Target, a DUF262 domain-containing protein from Stenotrophomonas: MSTAAASVPLTNTEAEAIVRPLSTWAYSVDISWAHLARALKNYAADYGLNLDPDYQRGRVWTQQQQVHYLENVFRGLVPAETMVIQWACPHWDDHLYAGELPREMQILDGLQRLTTALRYLDGELRPFGRYVDDFKGTQYDVSVRSRWRFRFGIHAFQTREALLSHYLDLNTGGTPHSEAEIARVRSLLEGAQGRA

Starting binder, a nanobody of 122 residues: QVQLVESGGGSVQPGESLRLSCQASGRISDFRTMAWYRQAPGKQRELVARILWFGAKEYGDSAWGRFTISRDNTRNTVYLQMTSLNVEDTAVYYCNGFFVEEGPYLKPLDYWGRGTQVTVSS

Predicted structure:
Amino acid sequence: MSTAAASVPLTNTEAEAIVRPLSTWAYSVDISWAHLARALKNYAADYGLNLDPDYQRGRVWTQQQQVHYLENVFRGLVPAETMVIQWACPHWDDHLYAGELPREMQILDGLQRLTTALRYLDGELRPFGRYVDDFKGTQYDVSVRSRWRFRFGIHAFQTREALLSHYLDLNTGGTPHSEAEIARVRSLLEGAQGRA
Amino acid sequence: QVQLVESGGGSVQPGESLRLSCQASGRISDFRTMAWYRQAPGKQRELVARILWFGAKEYGDSAWGRFTISRDNTRNTVYLQMTSLNVEDTAVYYCNGFFVEEGPYLKPLDYWGRGTQVTVSS
């Protein structure tokens, strides 16, 4: 039912119900890769830590994909705003929380980015064919440089519905470039190189 | 010197389950990463599952939804629970552990078991 003569403006409440914006996290902190393992140990001790919640069954990156990610990070091809790890922790601001969610920090987004960084820091991966220790003393030495970091965003969802709704919204947004479009642009580049 | 020994392989029919075990001679909690890989005849070795020291789990495409990796630090054992097995799961399954030494020469030390055969036949 609509009329063309005079639409009634939405209230803020009505507009929000239509838009359904994602909630913002309750807390955020930048964790340099130099301090990543220590930060995770501290969160595990203080809040509990779960990197395998039942909704995290996404595809794992191959080792080649993990290495490629690291190479892109060091080359500056990964936008800083995408280097975020999102968490849910119902007792973050409510020490007396006794609701339906477990009392633990659960990963919501960024598991593959996080495990890739952890594997690199442990020397398991060889971006550019090199171990982490090979870069000591250079500008790419993550043990002393703060340039490479993740932002941890921590949500204090109190219900499983709010948590899962947020998770689904995070994982159904965005459109990656198709393989066909990447191939098309590569062909354009090859043509430009060939005319030189 | 750490040794990794797999057990629990065998022959089963499609749709059945198996649980593989990997026993370590050292403390398994000293490994930052433990994993199961598999290799079928004529194919490249592929990741089945990985578990990191914070308990993060990663599954290869072939294992997704059917297999579960876990570790028990008190028994020094990593498990692979396999369900809904099919003939394409026939392979030698290898336990892999990644130990990180601290020091001025951070070199990765990974250890491999000798493998355990899993055969799924109709």

The site on the target combined helices and loops. It offered a largely nonpolar patch around A37, L40, L49 and L51, a helical stretch carrying T115, R119 and D122, and further acidic side chains at D52, E124 and D133. The binder's CDR2 covered the nonpolar patch and reached D52, while CDR1 and CDR3 gathered around D122 and E124. Both chains are numbered sequentially, without an antibody numbering scheme.

All structures and binding outcomes described here came from computation, and none was measured.

## Mutant 1: P104E + P108K

With P104E + P108K, predicted binding went up relative to the starting design. Both CDR3 prolines gave way to flexible, charged residues. P104 had grazed the target's D133 and K136, whereas E104 found no lasting partner. P108 had rested against the target's G123 and Y131, and K108 only brushed G123. Nearby, binder L106 gained contact with target D122. The contacts did not clearly explain the gain, though removing the prolines may have let the loop settle better. This became the working design.

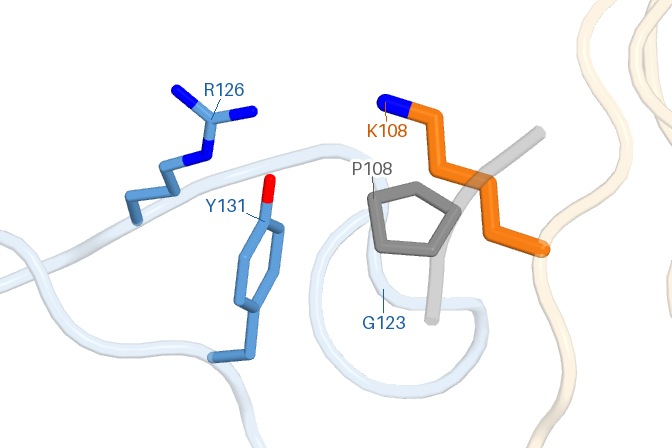
P108K beside target G123, R126 and Y131, with the old side chain in gray, the new one in orange and target residues in blue. Each close-up shows one of several predicted models, with close polar atoms joined by dashes; the text follows the consensus of the predictions, so the two can differ.

## Mutant 2: F54M + E58S

F54M + E58S, compared with the working design, produced far looser predicted binding, and the binder could not be placed reliably. F54 had sat among the target's A37, L40, K41, L49 and L51, while E58 had touched target V60 and hydrogen-bonded to T115. Methionine lacks a flat ring and serine has little reach, so either could have weakened CDR2's hold. Neither was kept.

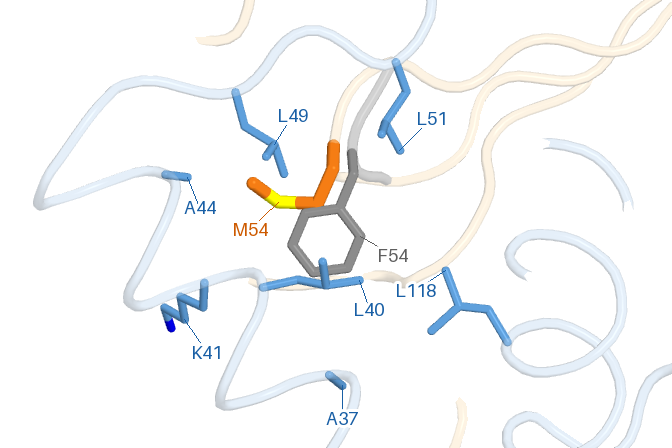
F54M among target A37, L40, K41, L49 and L51.

## Mutant 3: T33W + Y105D

Applied to this binder, T33W + Y105D was predicted to be strongly detrimental. W33 lay against the target's R119 and E124, replacing threonine's hydrogen bond to E124. Y105 had leaned on target D133 and K136, but D105 held neither, and binder L106 lost its backbone hydrogen bond to D133. Aspartate beside D133 may have been repelled, and tryptophan may have been too bulky. The pair was discarded.

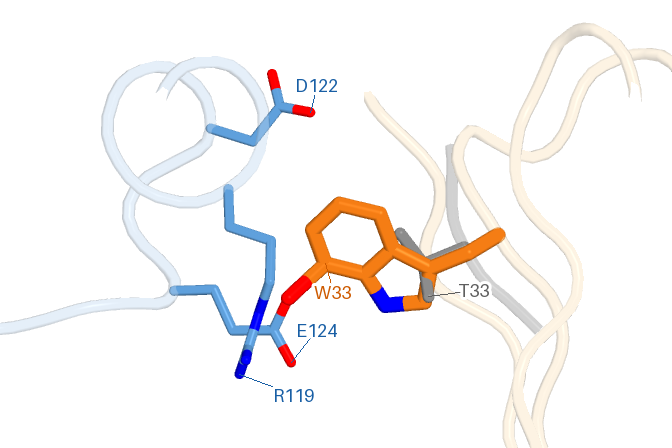
T33W near target R119, D122 and E124.

## Mutant 4: Y59P + L106Y

In the Y59P + L106Y variant, predicted recognition of the target was much poorer than in the working design. P59 met target V60 more fully than tyrosine had, but the binder shifted. Y106 touched target D133 without leucine's backbone hydrogen bond or its contact with D122. Binder E58, D61 and Y105 also lost their links to target T115, R59 and K136, respectively. Proline's constrained backbone or tyrosine's bulk could have caused the shift, and both were dropped.

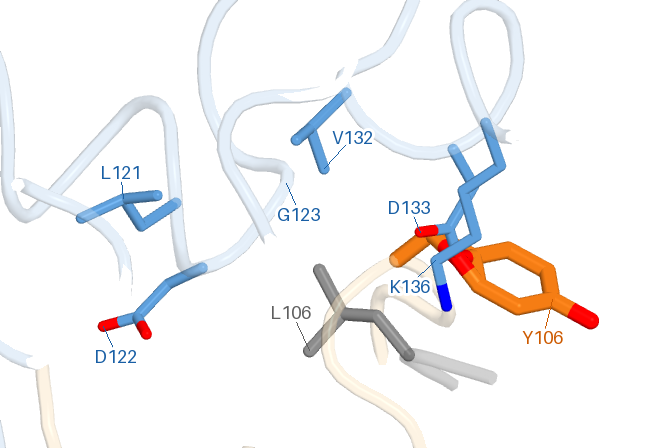
L106Y near target D122, D133 and K136.

## Mutant 5: R32N + W53F

R32N + W53F was evaluated next, and the result was a far looser predicted binder with no dependable placement. R32 had formed a salt bridge with target D122, which neutral asparagine cannot reproduce. W53 had covered target A37 and K41, and phenylalanine offers a smaller ring. Either loss might have sufficed, and the working design stood.

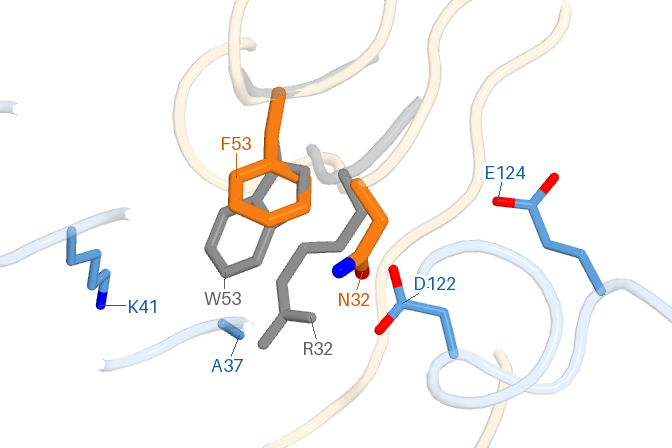
R32N + W53F laid onto the earlier design's pose, near target A37, K41, D122 and E124.

## Mutant 6: R50E + Y59F

With R50E + Y59F, predicted binding fell sharply, and the modelled complex was uncertain. Binder R50 had stood close to the target's like-charged R119, so charge reversal might have seemed helpful. However, glutamate could also have been repelled by target E124. Y59 had only skimmed target V60, leaving any cost of removing its hydroxyl unexplained. Neither mutation was retained.

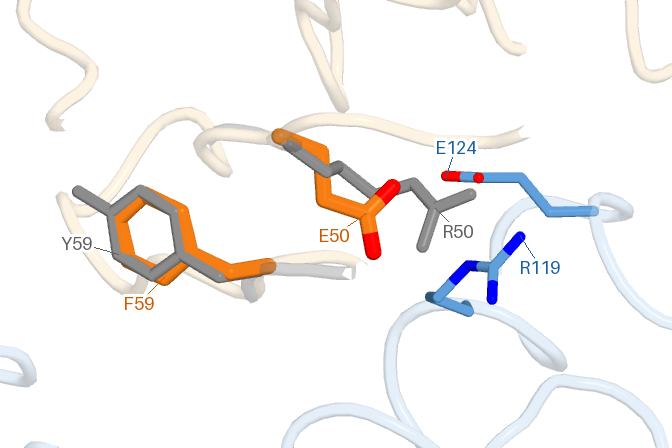
R50E + Y59F laid onto the earlier design's pose, with target R119 and E124.

## Mutant 7: T33I + Y59F

T33I + Y59F produced much looser computed binding than the working design, without a credible docked arrangement. Isoleucine is larger than threonine and cannot make its hydrogen bond to target E124. Because Y59F also appeared in the preceding mutant, it could have contributed to both losses despite its marginal contact with the target. The pair was set aside.

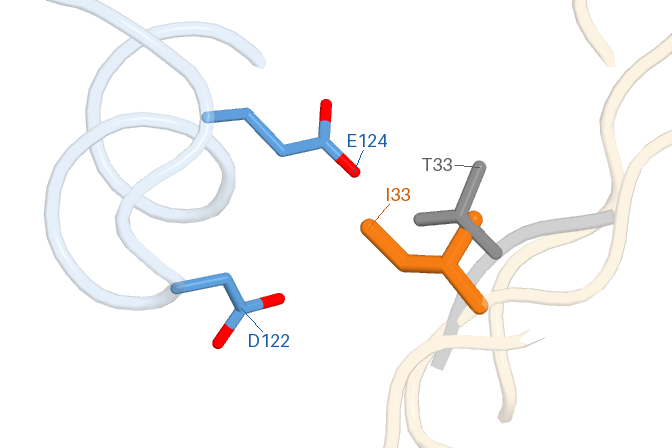
T33I beside target D122 and E124.

## Mutant 8: L52I + F98Y

L52I + F98Y was predicted to be about neutral for binding. I52 kept leucine's contact with target T115 and also reached R119. Y98 preserved the ring's contacts with target D122 and E124, and added a hydrogen bond to the D122 backbone. These additions brought no clear net benefit, perhaps because a polar group must shed water to form such a bond. The working design was unchanged.

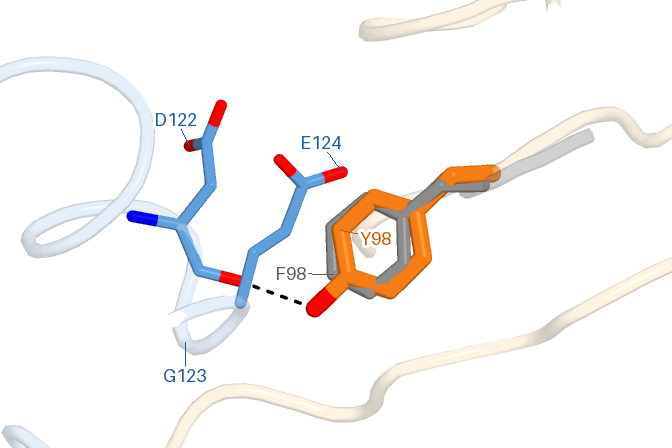
F98Y beside target D122, G123 and E124.

## Mutant 9: E58Y + F98Y

In the E58Y + F98Y variant, predicted recognition was far poorer, and the binder's position was unresolved. Since F98Y had been tolerated alongside L52I, suspicion fell mainly on E58Y. Glutamate had fitted against target V60 while hydrogen-bonding to T115, a geometry that a rigid ring probably could not match. Neither mutation was carried forward.

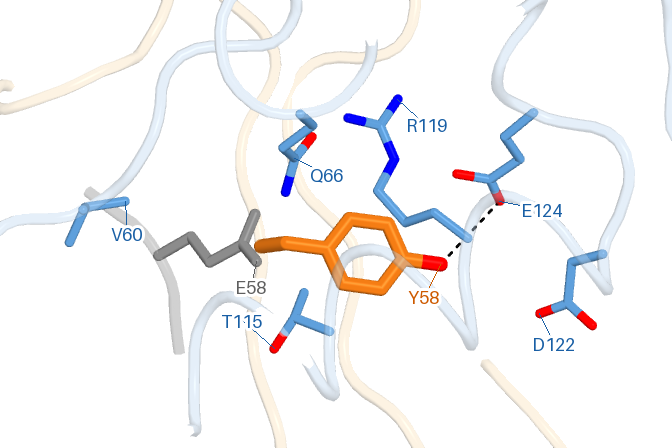
E58Y near target V60, Q66, T115 and R119.

## Mutant 10: R32F + A56V

R32F + A56V gave a much looser predicted binder, for which no trustworthy complex emerged. Phenylalanine, like asparagine earlier, removed the positive charge that paired with target D122. Valine added branching where the small A56 had started out against target L51, possibly crowding that contact. The effects could not be separated, and both mutations were dropped.

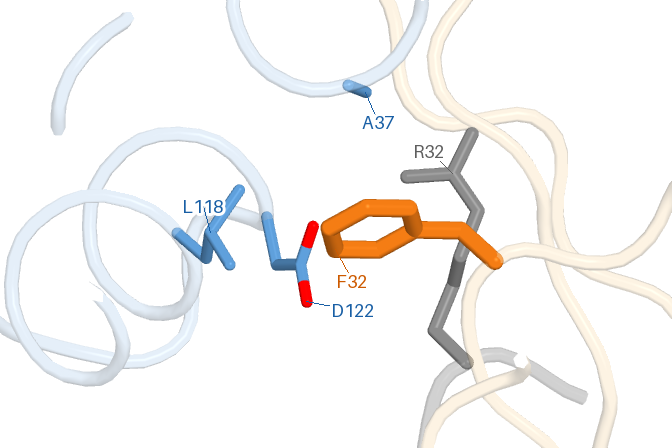
R32F near target A37, L118 and D122.

## Mutant 11: F54M + F98Q

With F54M + F98Q, predicted binding dropped steeply, and the binder found no convincing position. Two rings disappeared together, F54 from the target's nonpolar patch and F98 from over target D122 and E124. Flexible replacements probably covered these surfaces less well. F54M had now accompanied two large losses, although never on its own. The working design remained.

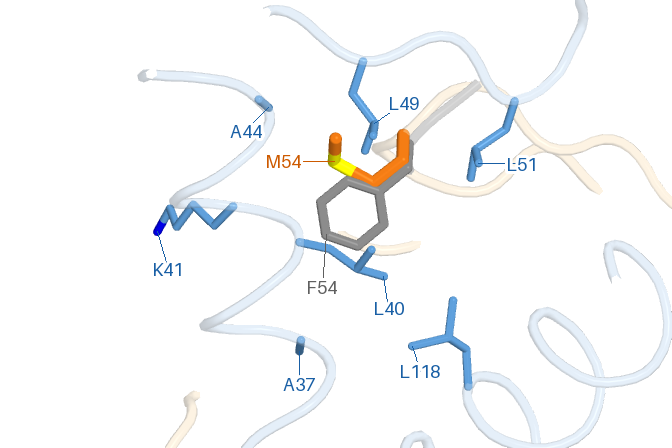
F54M within the patch formed by target A37, L40, A44, L49, L51 and L118.

## Mutant 12: K57R + Y105A

K57R + Y105A produced looser predicted binding than the working design. The binder's new arginine preserved the salt bridge to target D52. Alanine, however, gave up tyrosine's contacts with target D133 and K136, and neighboring L106 lost both its D122 contact and its backbone bond to D133. That bond had also vanished in the mutant containing Y105D, suggesting that the tyrosine helped seat CDR3. The pair was not kept.

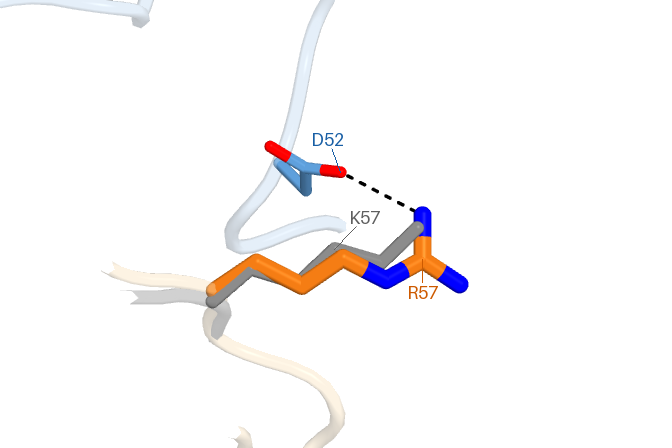
K57R beside target D52.

## Mutant 13: R50W + Y59M

R50W + Y59M was predicted to be highly detrimental, and the binder could not be located with confidence. Tryptophan removed the like-charge pairing with target R119 but introduced a broad ring, while methionine replaced the tyrosine near target V60. Every mutant altering R50 had also altered Y59, so it was unclear which position mattered. Both original residues stayed.

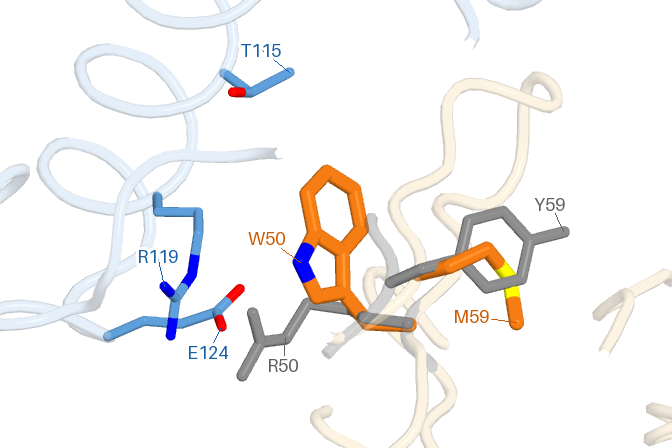
R50W + Y59M laid onto the earlier design's pose, with target T115, R119 and E124.

## Mutant 14: K57N + L106S

In the K57N + L106S variant, computed recognition was far poorer than in the working design. N57 still hydrogen-bonded to target D52 but could not form a salt bridge. S106 merely grazed target D133, losing leucine's backbone bond there and its contact with D122. Binder F54 and Y105 also let go of target L49 and K136, respectively. Both ends of the interface appeared weakened, and the mutant was discarded.

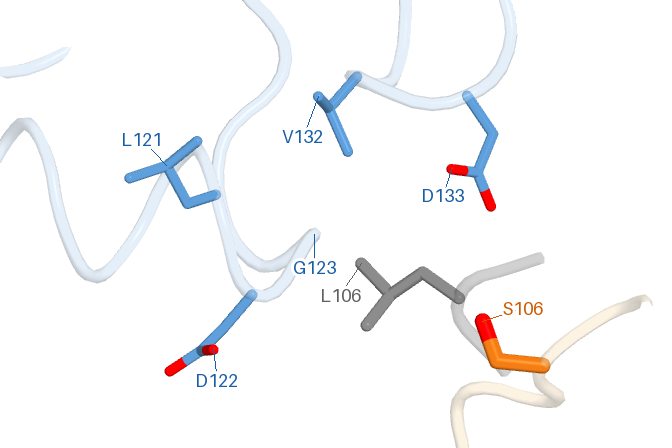
L106S near target L121, D122, V132 and D133.

## Mutant 15: T33S + L52F

T33S + L52F yielded a tighter predicted binder than the working design. F52 spanned target T115 and R119, where leucine had met only T115. Binder W53 gained target L40, and F54 moved from L40, K41 and L49 toward T115 and L118. S33 made no persistent contact, so the hydrogen bond to target E124 appeared dispensable. Isoleucine at 52 had also reached R119 without a net gain, so the benefit may have come from the ring, the rearranged CDR2 or the smaller residue at 33. This became the working design.

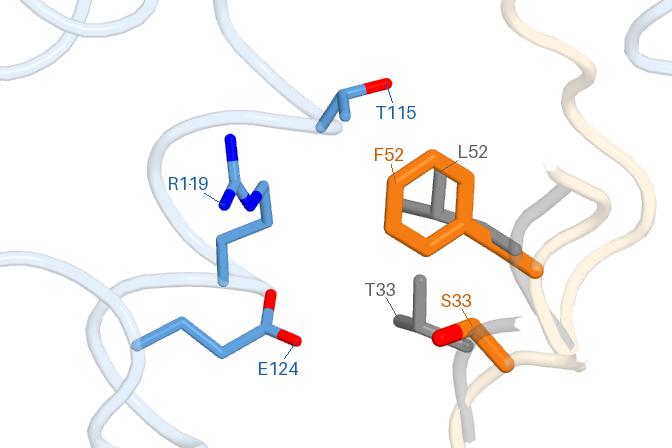
T33S + L52F near target T115, R119 and E124.

## Mutant 16: W53I + F98N

With W53I + F98N, predicted binding went down markedly, leaving no reliable model of the complex. W53 had stretched across target A37, L40 and K41, and F98 had rested on E124. Both replacements were smaller and nonaromatic, and probably left those surfaces poorly covered. Neither was adopted.

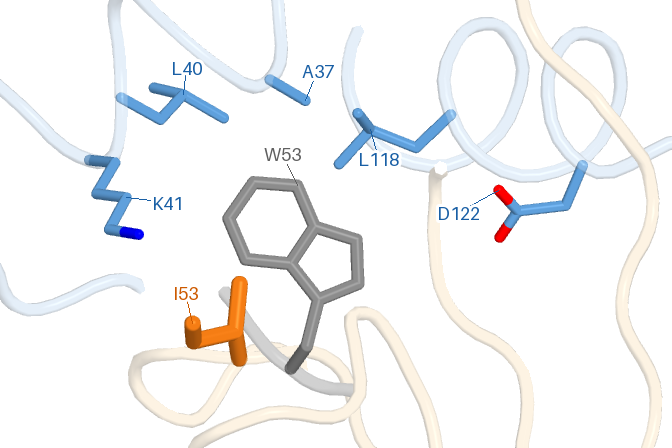
W53I near target A37, L40, K41 and L118.

## Mutant 17: L109F + D110Y

L109F + D110Y produced tighter predicted binding than the working design. Neither original residue had held the target, and afterward F109 remained out of contact while Y110 only brushed target E124. Binder F98 regained contact with target D122. Direct contacts explained little, but removing a negative charge near E124, or better supporting CDR3, may have helped. Both mutations were kept.

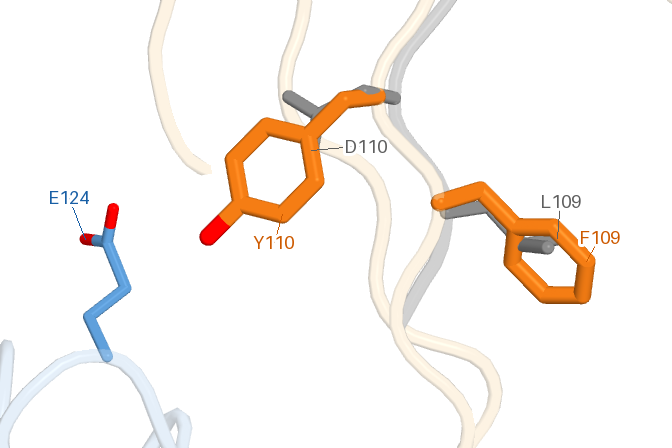
L109F + D110Y with target E124.

## What the target favored

The best design carried T33S + L52F + P104E + P108K + L109F + D110Y. Its predicted binding was far better than that of the starting design, and its interface was modelled with confidence.

Its sequence was: QVQLVESGGGSVQPGESLRLSCQASGRISDFRSMAWYRQAPGKQRELVARIFWFGAKEYGDSAWGRFTISRDNTRNTVYLQMTSLNVEDTAVYYCNGFFVEEGEYLKKFYYWGRGTQVTVSS

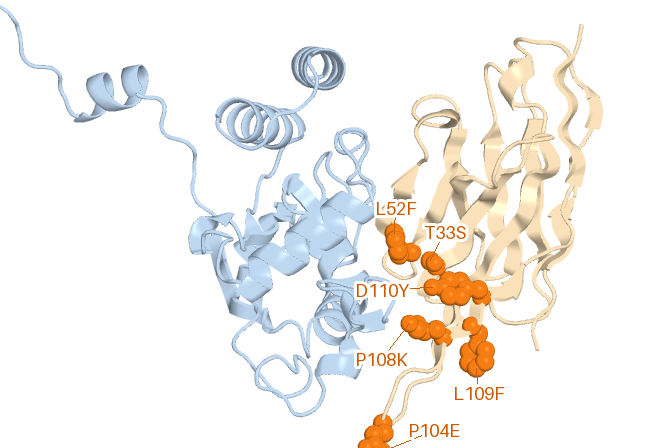
The whole final complex, with the target in pale blue, the binder in pale orange and side chains that differ from the start as orange spheres.

Because mutations came in pairs, the preferences of single positions remained inferences. The predictions favored an aromatic CDR2 core, with F52 against target T115 and R119, W53 across A37, L40 and K41, and F54 against L40, T115 and L118. They favored positive side chains at binder positions 32 and 57, paired with target D122 and D52. They also favored glutamate at 58, which ended up against target V60 and hydrogen-bonded to Q66.

In CDR3, the predictions favored a ring at 98 over target D122 and E124, tyrosine at 105 against D133 and K136, and leucine at 106 with its backbone bonded to D133. In place of the prolines, E104 finally bonded to target K136 through its own backbone, and K108 to the backbone of G123. Aromatic residues at 109 and 110 were favored despite little direct contact.

The predictions disfavored mutants that shrank the interface rings, removed either of those positive charges, enlarged the small residue at 33, or replaced R50, E58, Y59 or L106. An added contact was not enough by itself, and the predicted gains came with the salt bridges to D122 and D52 and the existing aromatic residues left in place.